User: The target is a pentapeptide repeat-containing protein from Synechococcus sp. PCC 7336, or possibly one domain of it: MNVREFLNQYREGKRNFTGANLHAADLKGAKLAHIDLSSADLSDADLSRADLSNACLHRANLTDADLSGATMRGASLVDINLIGAELTGANLKEVDLSQSDLRCAKFEGANLEGASFANADLEGANLSKANLRNARFRGADLGGVDLTEADINGSDLTEDEIKEHPHLASHHWVTWAGDRNDETVSHSSANA

The starting design is a 63-residue minibinder: MERAYEYVREMTEKVGDPEAREIYDAMAAAEDPAEKLRIFNELMERLSEATKMLRRERKEGGQ

The predicted pose of the binder on its target:
């Protein structure tokens, strides 16, 4: 599908782009709030700094896509393929990534507060420095995942998962540590 | 980690970057799991760089 035509149709009010072929599309900075891209092929696409707020991306293929700095707050990402995708600094607050393939995805510094990774495959994913407060990991595969300096307060990581990642949340930057602590004793990395 | 290692093998072949290939070979030869994971992370960084360069060259192509 031609990228210019795609964007023109969206600006004219079209929101249903289910199954669209946007492989390797240059969509950097595109404003696509509320779009339905379910089952679309966005593999290798450049969506860096795009606005995908409240988008539907169920079963979309985003293998090796660049989503650096993108906003996906409120988006539905169930069963999405994000293998190898770049999500550095993305806003993924409260997204549903259940049943997704996230192998080798790079979430460095992303905001994933309240996100669900239920039954997701995170093998080799990089979640370093991510905000994972209240994130849910039930059934997720966390093999080889990098959680260095991630904030996991309120998450449901099990004791075994926490032991496999000894650098979790132990790295406090000094300035805010006092206030996040209203729940520190019981909600910290000890959640299951 | 087998699925993650499979991905980097496929990407190393796809990208065709000689440095990435050398890093991949070192990862595949590593027997210590901690060392293997460290090399895996190095490879992911190299593949990211190489993929960006390849995409940039494609956009600059005169074809």
């Amino acid at each position: 599908m031609n990228v210019r035509e795609f964007l023109n149709q969206y600006r004219e009010g079209k929101r249903n782009f289910t199954g669209a072929n946007l492989h390797a599309a240059d969509l950097k900075g595109a404003k696509l709030a509320h779009i339905d891209l379910s089952s679309a092929d966005l593999s290798d696409a450049d969506l860096s700094r795009a606005d995908l707020s409240n988008a539907c991306l169920h079963r979309a293929n985003l293998t090796d896509a660049d989503l650096s700095g993108a906003t996906m707050r409120g988006a539905s990402l169930v069963d999405i393929n994000l293998i190898g995708a770049e999500l550095t600094g993305a806003n993924l607050k409260e997204v549903d990534l259940s049943q997704s393939d996230l192998r080798c995805a790079k979430f460095e510094g992303a905001n994933l507060e309240g996100a669900s990774f239920a039954n997701a495959d995170l093998e080799g994913a990089n979640l370093s420095k991510a905000n994972l407060r209240n994130a849910r990991f039930r059934g997720a595969d966390l093999g080889g995942v990098d959680l260095t300096e991630a904030d996991i307060n309120g998450s449901d990581l099990t004791e075994d998962e926490i032991k496999e990642h000894p650098h979790l949340a132990s790295h406090h930057w000094v300035t805010w540590a006092g206030d996040r602590n209203d729940e520190t004793v019981s909600h910290s990395s000890a959640n299951a | 980690m087998e699925r993650a290692y499979e991905y980097v093998r496929e990407m190393t072949e796809k990208v065709g970057d000689p440095e990435a290939r050398e890093i991949y070979d070192a990862m595949a030869a590593a027997e210590d799991p901690a060392e293997k994971l460290r090399i895996f992370n190095e490879l992911m960084e190299r593949l990211s760089e190489a993929t960006k360069m390849l995409r940039r060259e494609r956009k600059e192509g005169g074809q």

Where do they meet?

Advisor: The binder's first and third helices lie across target loops rich in acidic residues, such as D44, D64, E86 and E123, around a patch formed by I83, G84, C104 and G124. All structures here are model-generated, and the binding effects are predicted by scoring them, not measured. Each candidate is compared with the parent, the best design so far.

User: Binder R58, in helix 3, only grazes target A24. What does R58->G do?

Advisor: It is predicted to be strongly deleterious, leaving no reliable pose. So faint a contact cannot explain that, though glycine may destabilize the helix.

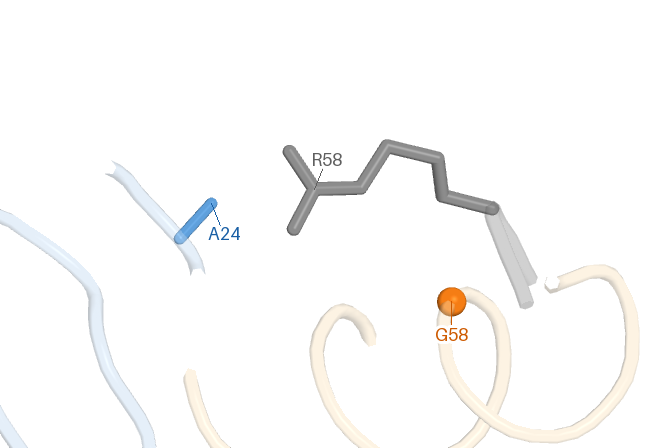
R58->G near target A24, with the old side chain gray, the new one orange and target residues blue. Each close-up shows one of several predicted models, with close polar atoms joined by dashes; the text goes by what most predictions agree on, which may be fewer bonds.

User: Binder S48 hydrogen-bonds to target E86. How about S48->D?

Advisor: The candidate is inferior by the score. Aspartate gains a salt bridge to target K106 but sits close to E86, where repulsion probably outweighs the gain.

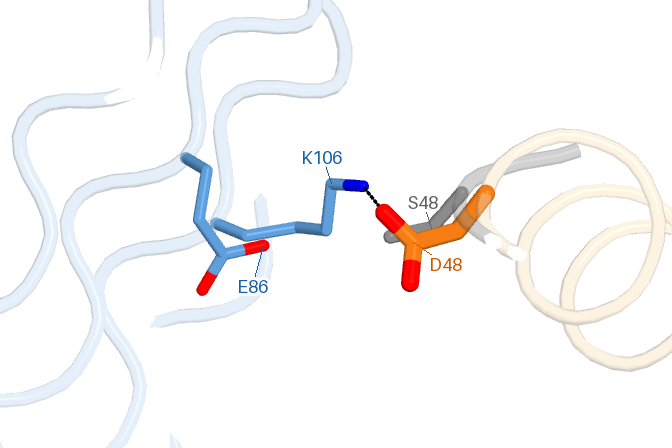
S48->D with target E86 and K106.

User: Y7, in helix 1, hydrogen-bonds to target D64 and rests against it, I83, G84 and C104. And Y7->A?

Advisor: The prediction is heavily deleterious. The binder has no dependable placement, likely because a methyl group replaces neither the ring's packing nor the hydroxyl's bond.

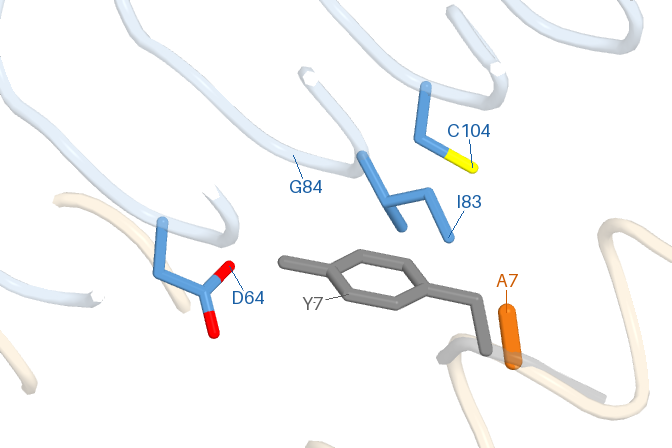
Y7->A, laid onto the parent's pose, with target D64, I83, G84 and C104.

User: Back at R58, with its light touch on target A24, what of R58->F?

Advisor: This is inferior by the score, and phenylalanine makes no lasting target contact. Both replacements remove a positive charge, so arginine may help through long-range attraction to the acidic surface.

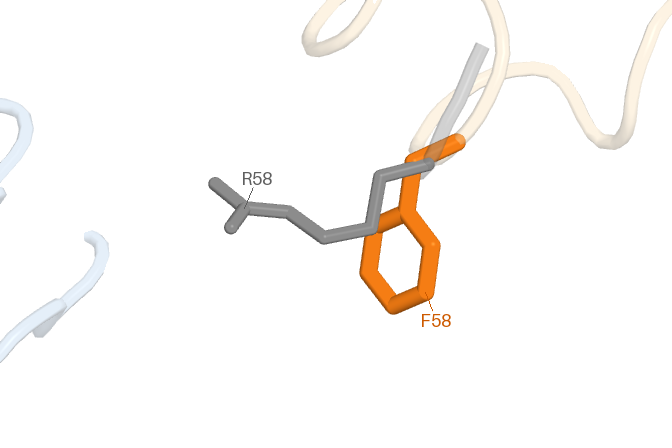
R58->F, with the old binder laid onto the new pose and no target residue near enough to draw.

User: Binder M1 makes a backbone hydrogen bond with target E123 and lies against G124, G143 and G144. What about M1->N?

Advisor: That is predicted to be deleterious. Asparagine only brushes E123, and binder Y7 loses its packing on target D64. Methionine's long nonpolar chain probably suits the exposed backbone around those glycines.

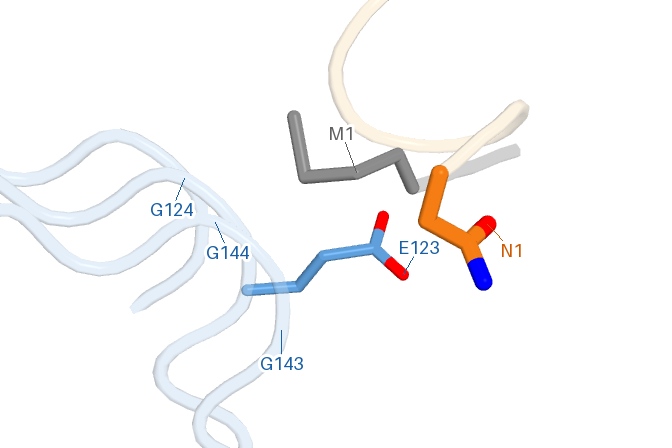
M1->N with target E123, G124, G143 and G144.

User: Binder E2 hardly reaches target E123. How does E2->L fare?

Advisor: By the score, it is inferior. Leucine makes equally little contact, while binder M1 slips off target G143, suggesting an indirect effect on the helix's start.

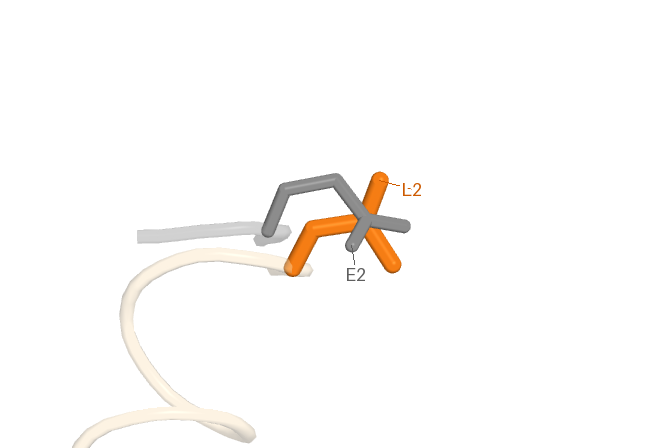
E2->L, with no target residue near enough to draw.

User: Binder R3 has a salt bridge to target D121, a backbone hydrogen bond with E123, and packing against E123 and the like-charged R103. What follows from R3->D?

Advisor: A severely deleterious effect is predicted, with no trustworthy pose. Aspartate would presumably be repelled by D121 and E123, and it offers less surface for packing.

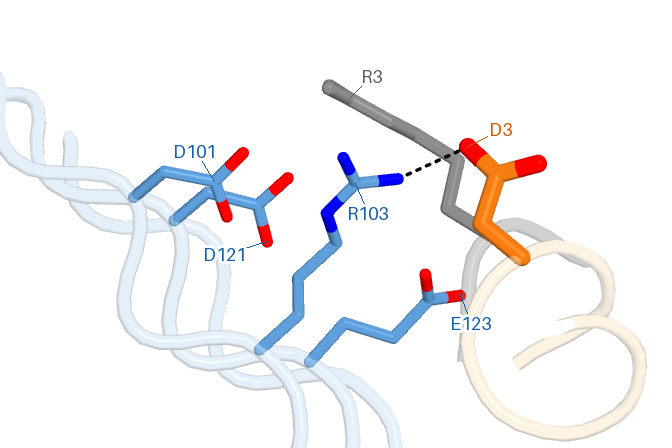
R3->D with target D101, R103, D121 and E123.

User: And M1->S, where methionine bonds to target E123 and covers G124, G143 and G144?

Advisor: It is far inferior by the score, and the model cannot place the binder with confidence. As with asparagine, a short polar side chain seems a poor cover for this patch.

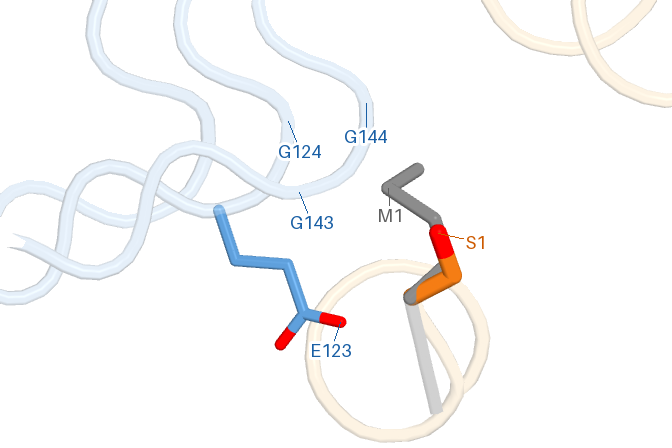
M1->S with target E123, G124, G143 and G144.

User: F40, in helix 3, sits against target C104 and G124. What happens with F40->D?

Advisor: The change is predicted to be highly deleterious. No convincing pose emerges, plausibly because a charge replaces a nonpolar ring where it would be shielded from water.

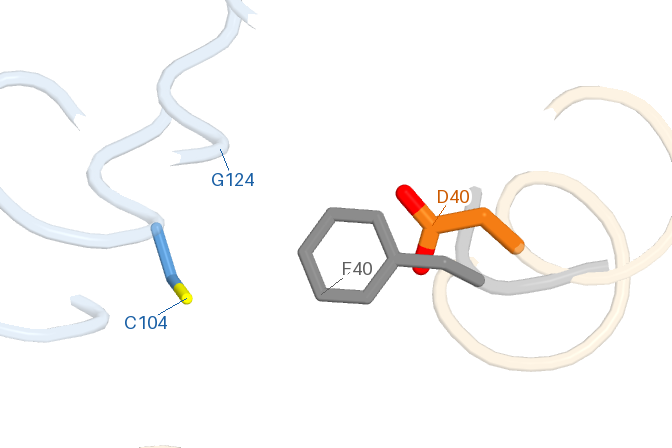
F40->D, laid onto the parent's pose, with target C104 and G124.

User: Binder Y7 bonds to target D64 and spans I83, G84 and C104. What about Y7->L?

Advisor: The score makes it far inferior, without a settled pose. Since alanine also fares badly, nonpolar character alone seems insufficient. The ring, the hydroxyl or both may matter.

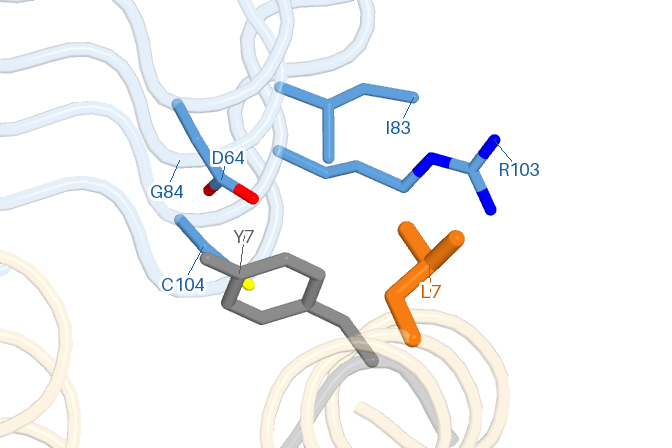
Y7->L with target D64, I83, G84, R103 and C104.

User: Binder N41 has no consistent contact with the target. What does N41->R do?

Advisor: It is predicted to be beneficial, and this candidate becomes the parent. Arginine hydrogen-bonds to the backbone of target G144 and V145 and leans on D146. Its length probably lets it engage a loop that asparagine misses.

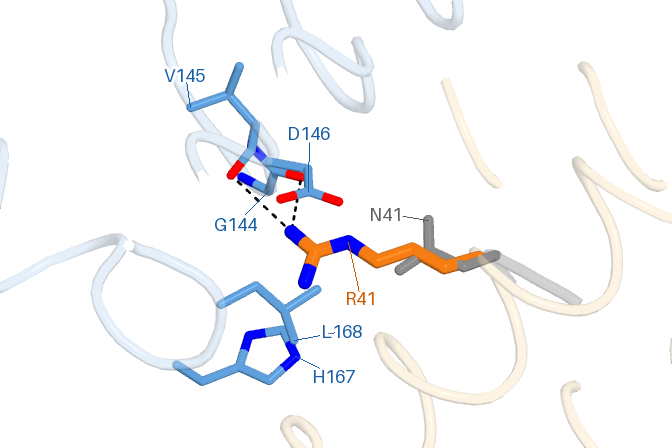
N41->R with target G144, V145, D146, H167 and L168.

User: In this parent, S48 hydrogen-bonds to target E86 and touches K106. How about S48->K?

Advisor: That is much inferior by the score, with no credible pose. Lysine may crowd the site or be repelled by K106. Either charge does worse here, suggesting that a small neutral residue fits best beside this oppositely charged pair.

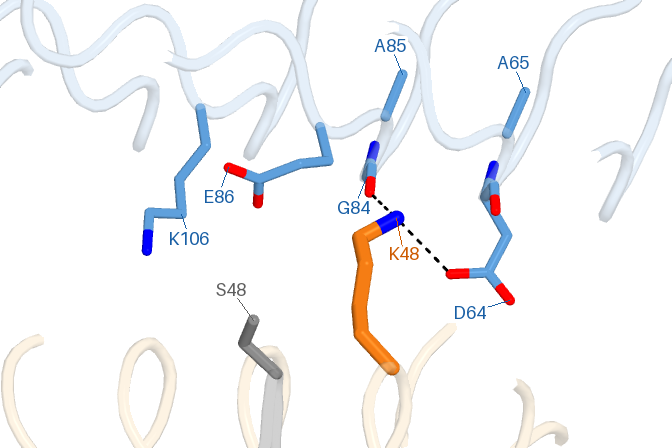
S48->K with target D64, A65, G84, A85, E86 and K106.

User: Binder R41 bonds to the backbone of target G144 and V145 and contacts D146. And R41->F?

Advisor: The predicted effect is neutral, so the parent keeps arginine. Phenylalanine lies against target G124, A125, N126 and D146. Packing apparently makes up for the lost hydrogen bonds, so reach may matter more than charge.

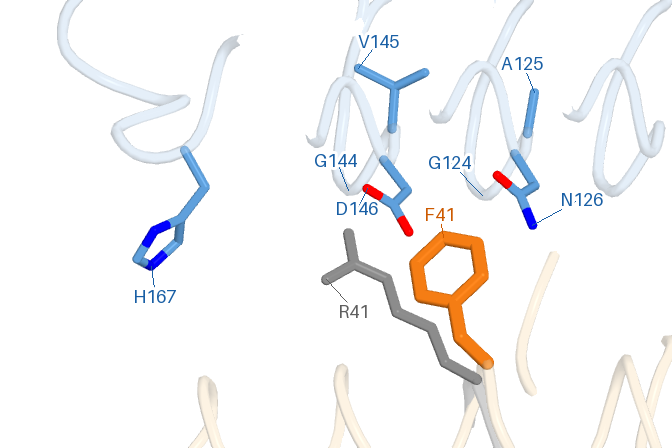
R41->F with target G124, A125, N126, G144, V145, D146 and H167.

User: Binder L37 rests on target G144. What comes of L37->F?

Advisor: It is predicted to be deleterious. The ring still meets G144, but binder M1 loses target G143 and binder R41 loses its bond to target V145. The added bulk likely displaces these neighbors.

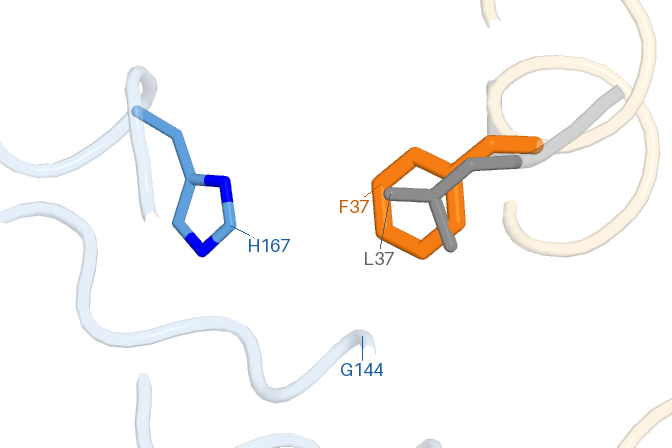
L37->F with target G144 and H167.

User: Binder M11 now just skims target D64. What about M11->K?

Advisor: This candidate is superior by the score and becomes the parent, retaining R41. Lysine packs against D64 and forms a salt bridge with it, probably a better match for a carboxylate than nonpolar methionine.

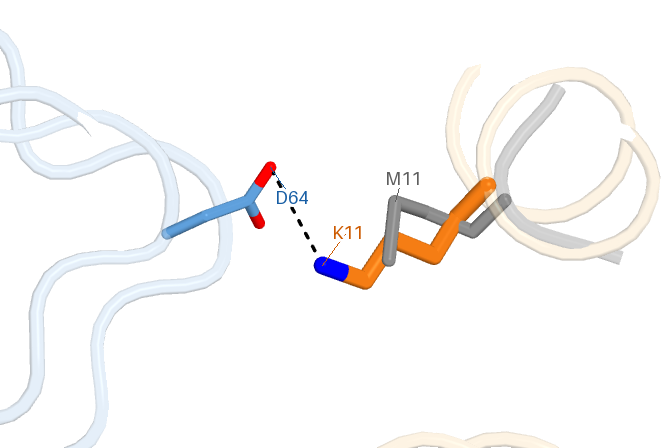
M11->K with target D64.

User: Binder E45 forms a salt bridge with target K106 and lies near E108. How does E45->L compare?

Advisor: The score is essentially level, and E45 stays. Leucine holds no steady target contact, so the lost attraction and the relieved repulsion may cancel.

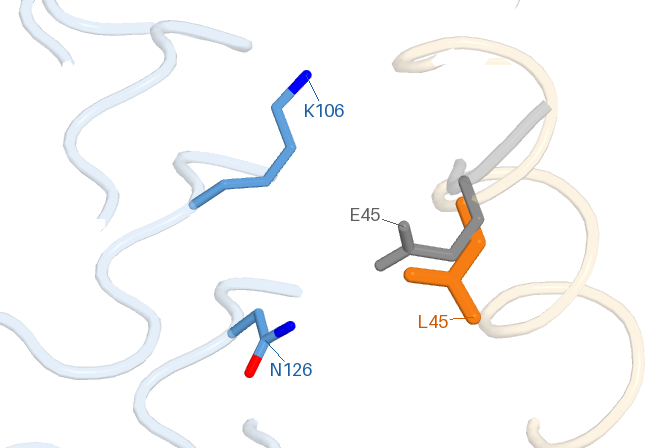
E45->L with target K106 and N126.

User: In the current parent, R55 hydrogen-bonds to the backbone of target D44 and D64. And R55->L?

Advisor: A deleterious effect is predicted. Leucine loses touch with the target, presumably because it is shorter and its side chain cannot donate hydrogen bonds.

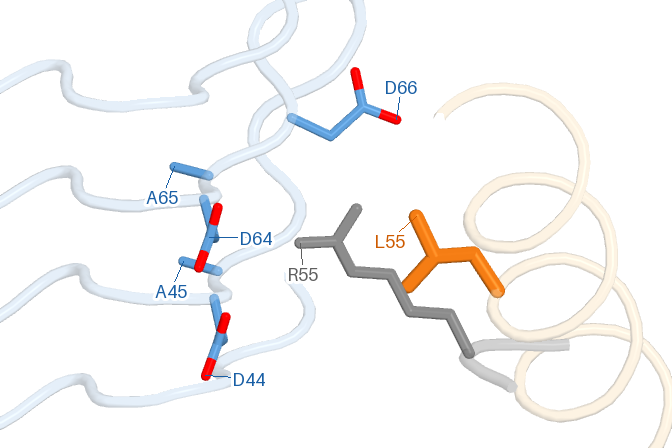
R55->L with target D44, A45, D64, A65 and D66.

User: Binder K59 now has a salt bridge to target D46. What does K59->R do?

Advisor: It is predicted to be neutral, and lysine is kept. Arginine bridges to target D26 as well as D46, but nears target K28, which may offset the gain.

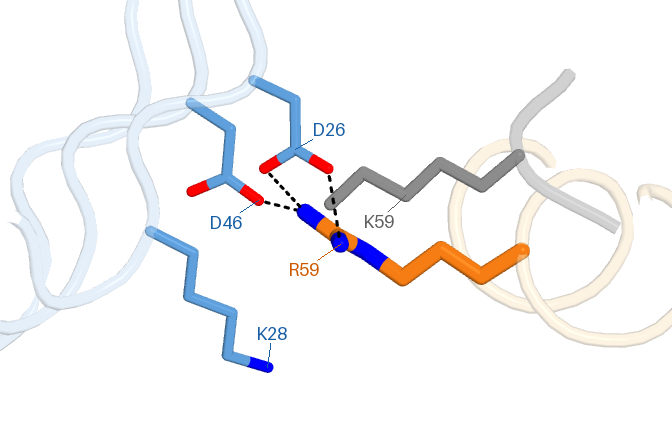
K59->R with target D26, K28 and D46.

User: Which design comes out best overall?

Advisor: The one carrying N41->R and M11->K, which is far superior to the start by the score and has a confidently predicted interface: MERAYEYVREKTEKVGDPEAREIYDAMAAAEDPAEKLRIFRELMERLSEATKMLRRERKEGGQ

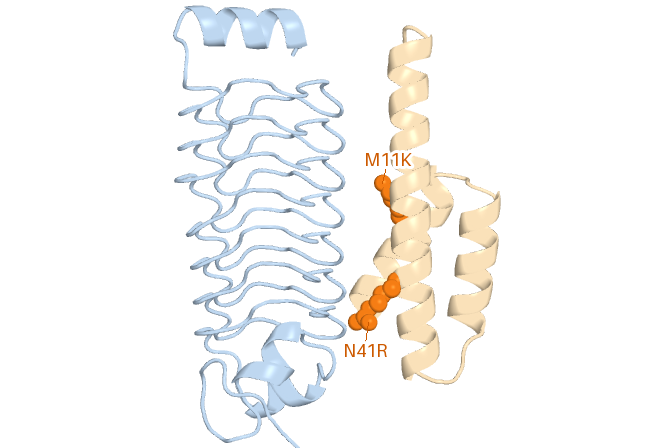
The final complex, with the target pale blue, the binder pale orange and the changed side chains as orange spheres.

User: What does this target want from a binder?

Advisor: The predictions favor large side chains over its glycine-rich patches: binder M1 on target G124, G143 and G144, Y7 across I83, G84 and C104 with a bond to D64, and F40 on C104 and G124. Binder position 41 benefits from reaching target D146, with either arginine or phenylalanine.

Toward the acidic loops, they favor long basic binder residues: R3 near target E123, K11 at D64, R55 at the backbone of D44 and D64, and lysine or arginine at 59 near D46. Binder S48 is best left small and neutral, while position 45 tolerates leucine.

They disfavor aspartate at binder positions 3 and 40, either charge at 48, smaller residues at 1 and 7, and extra bulk at 37. They also favor keeping E2 and R58, although neither makes much direct contact.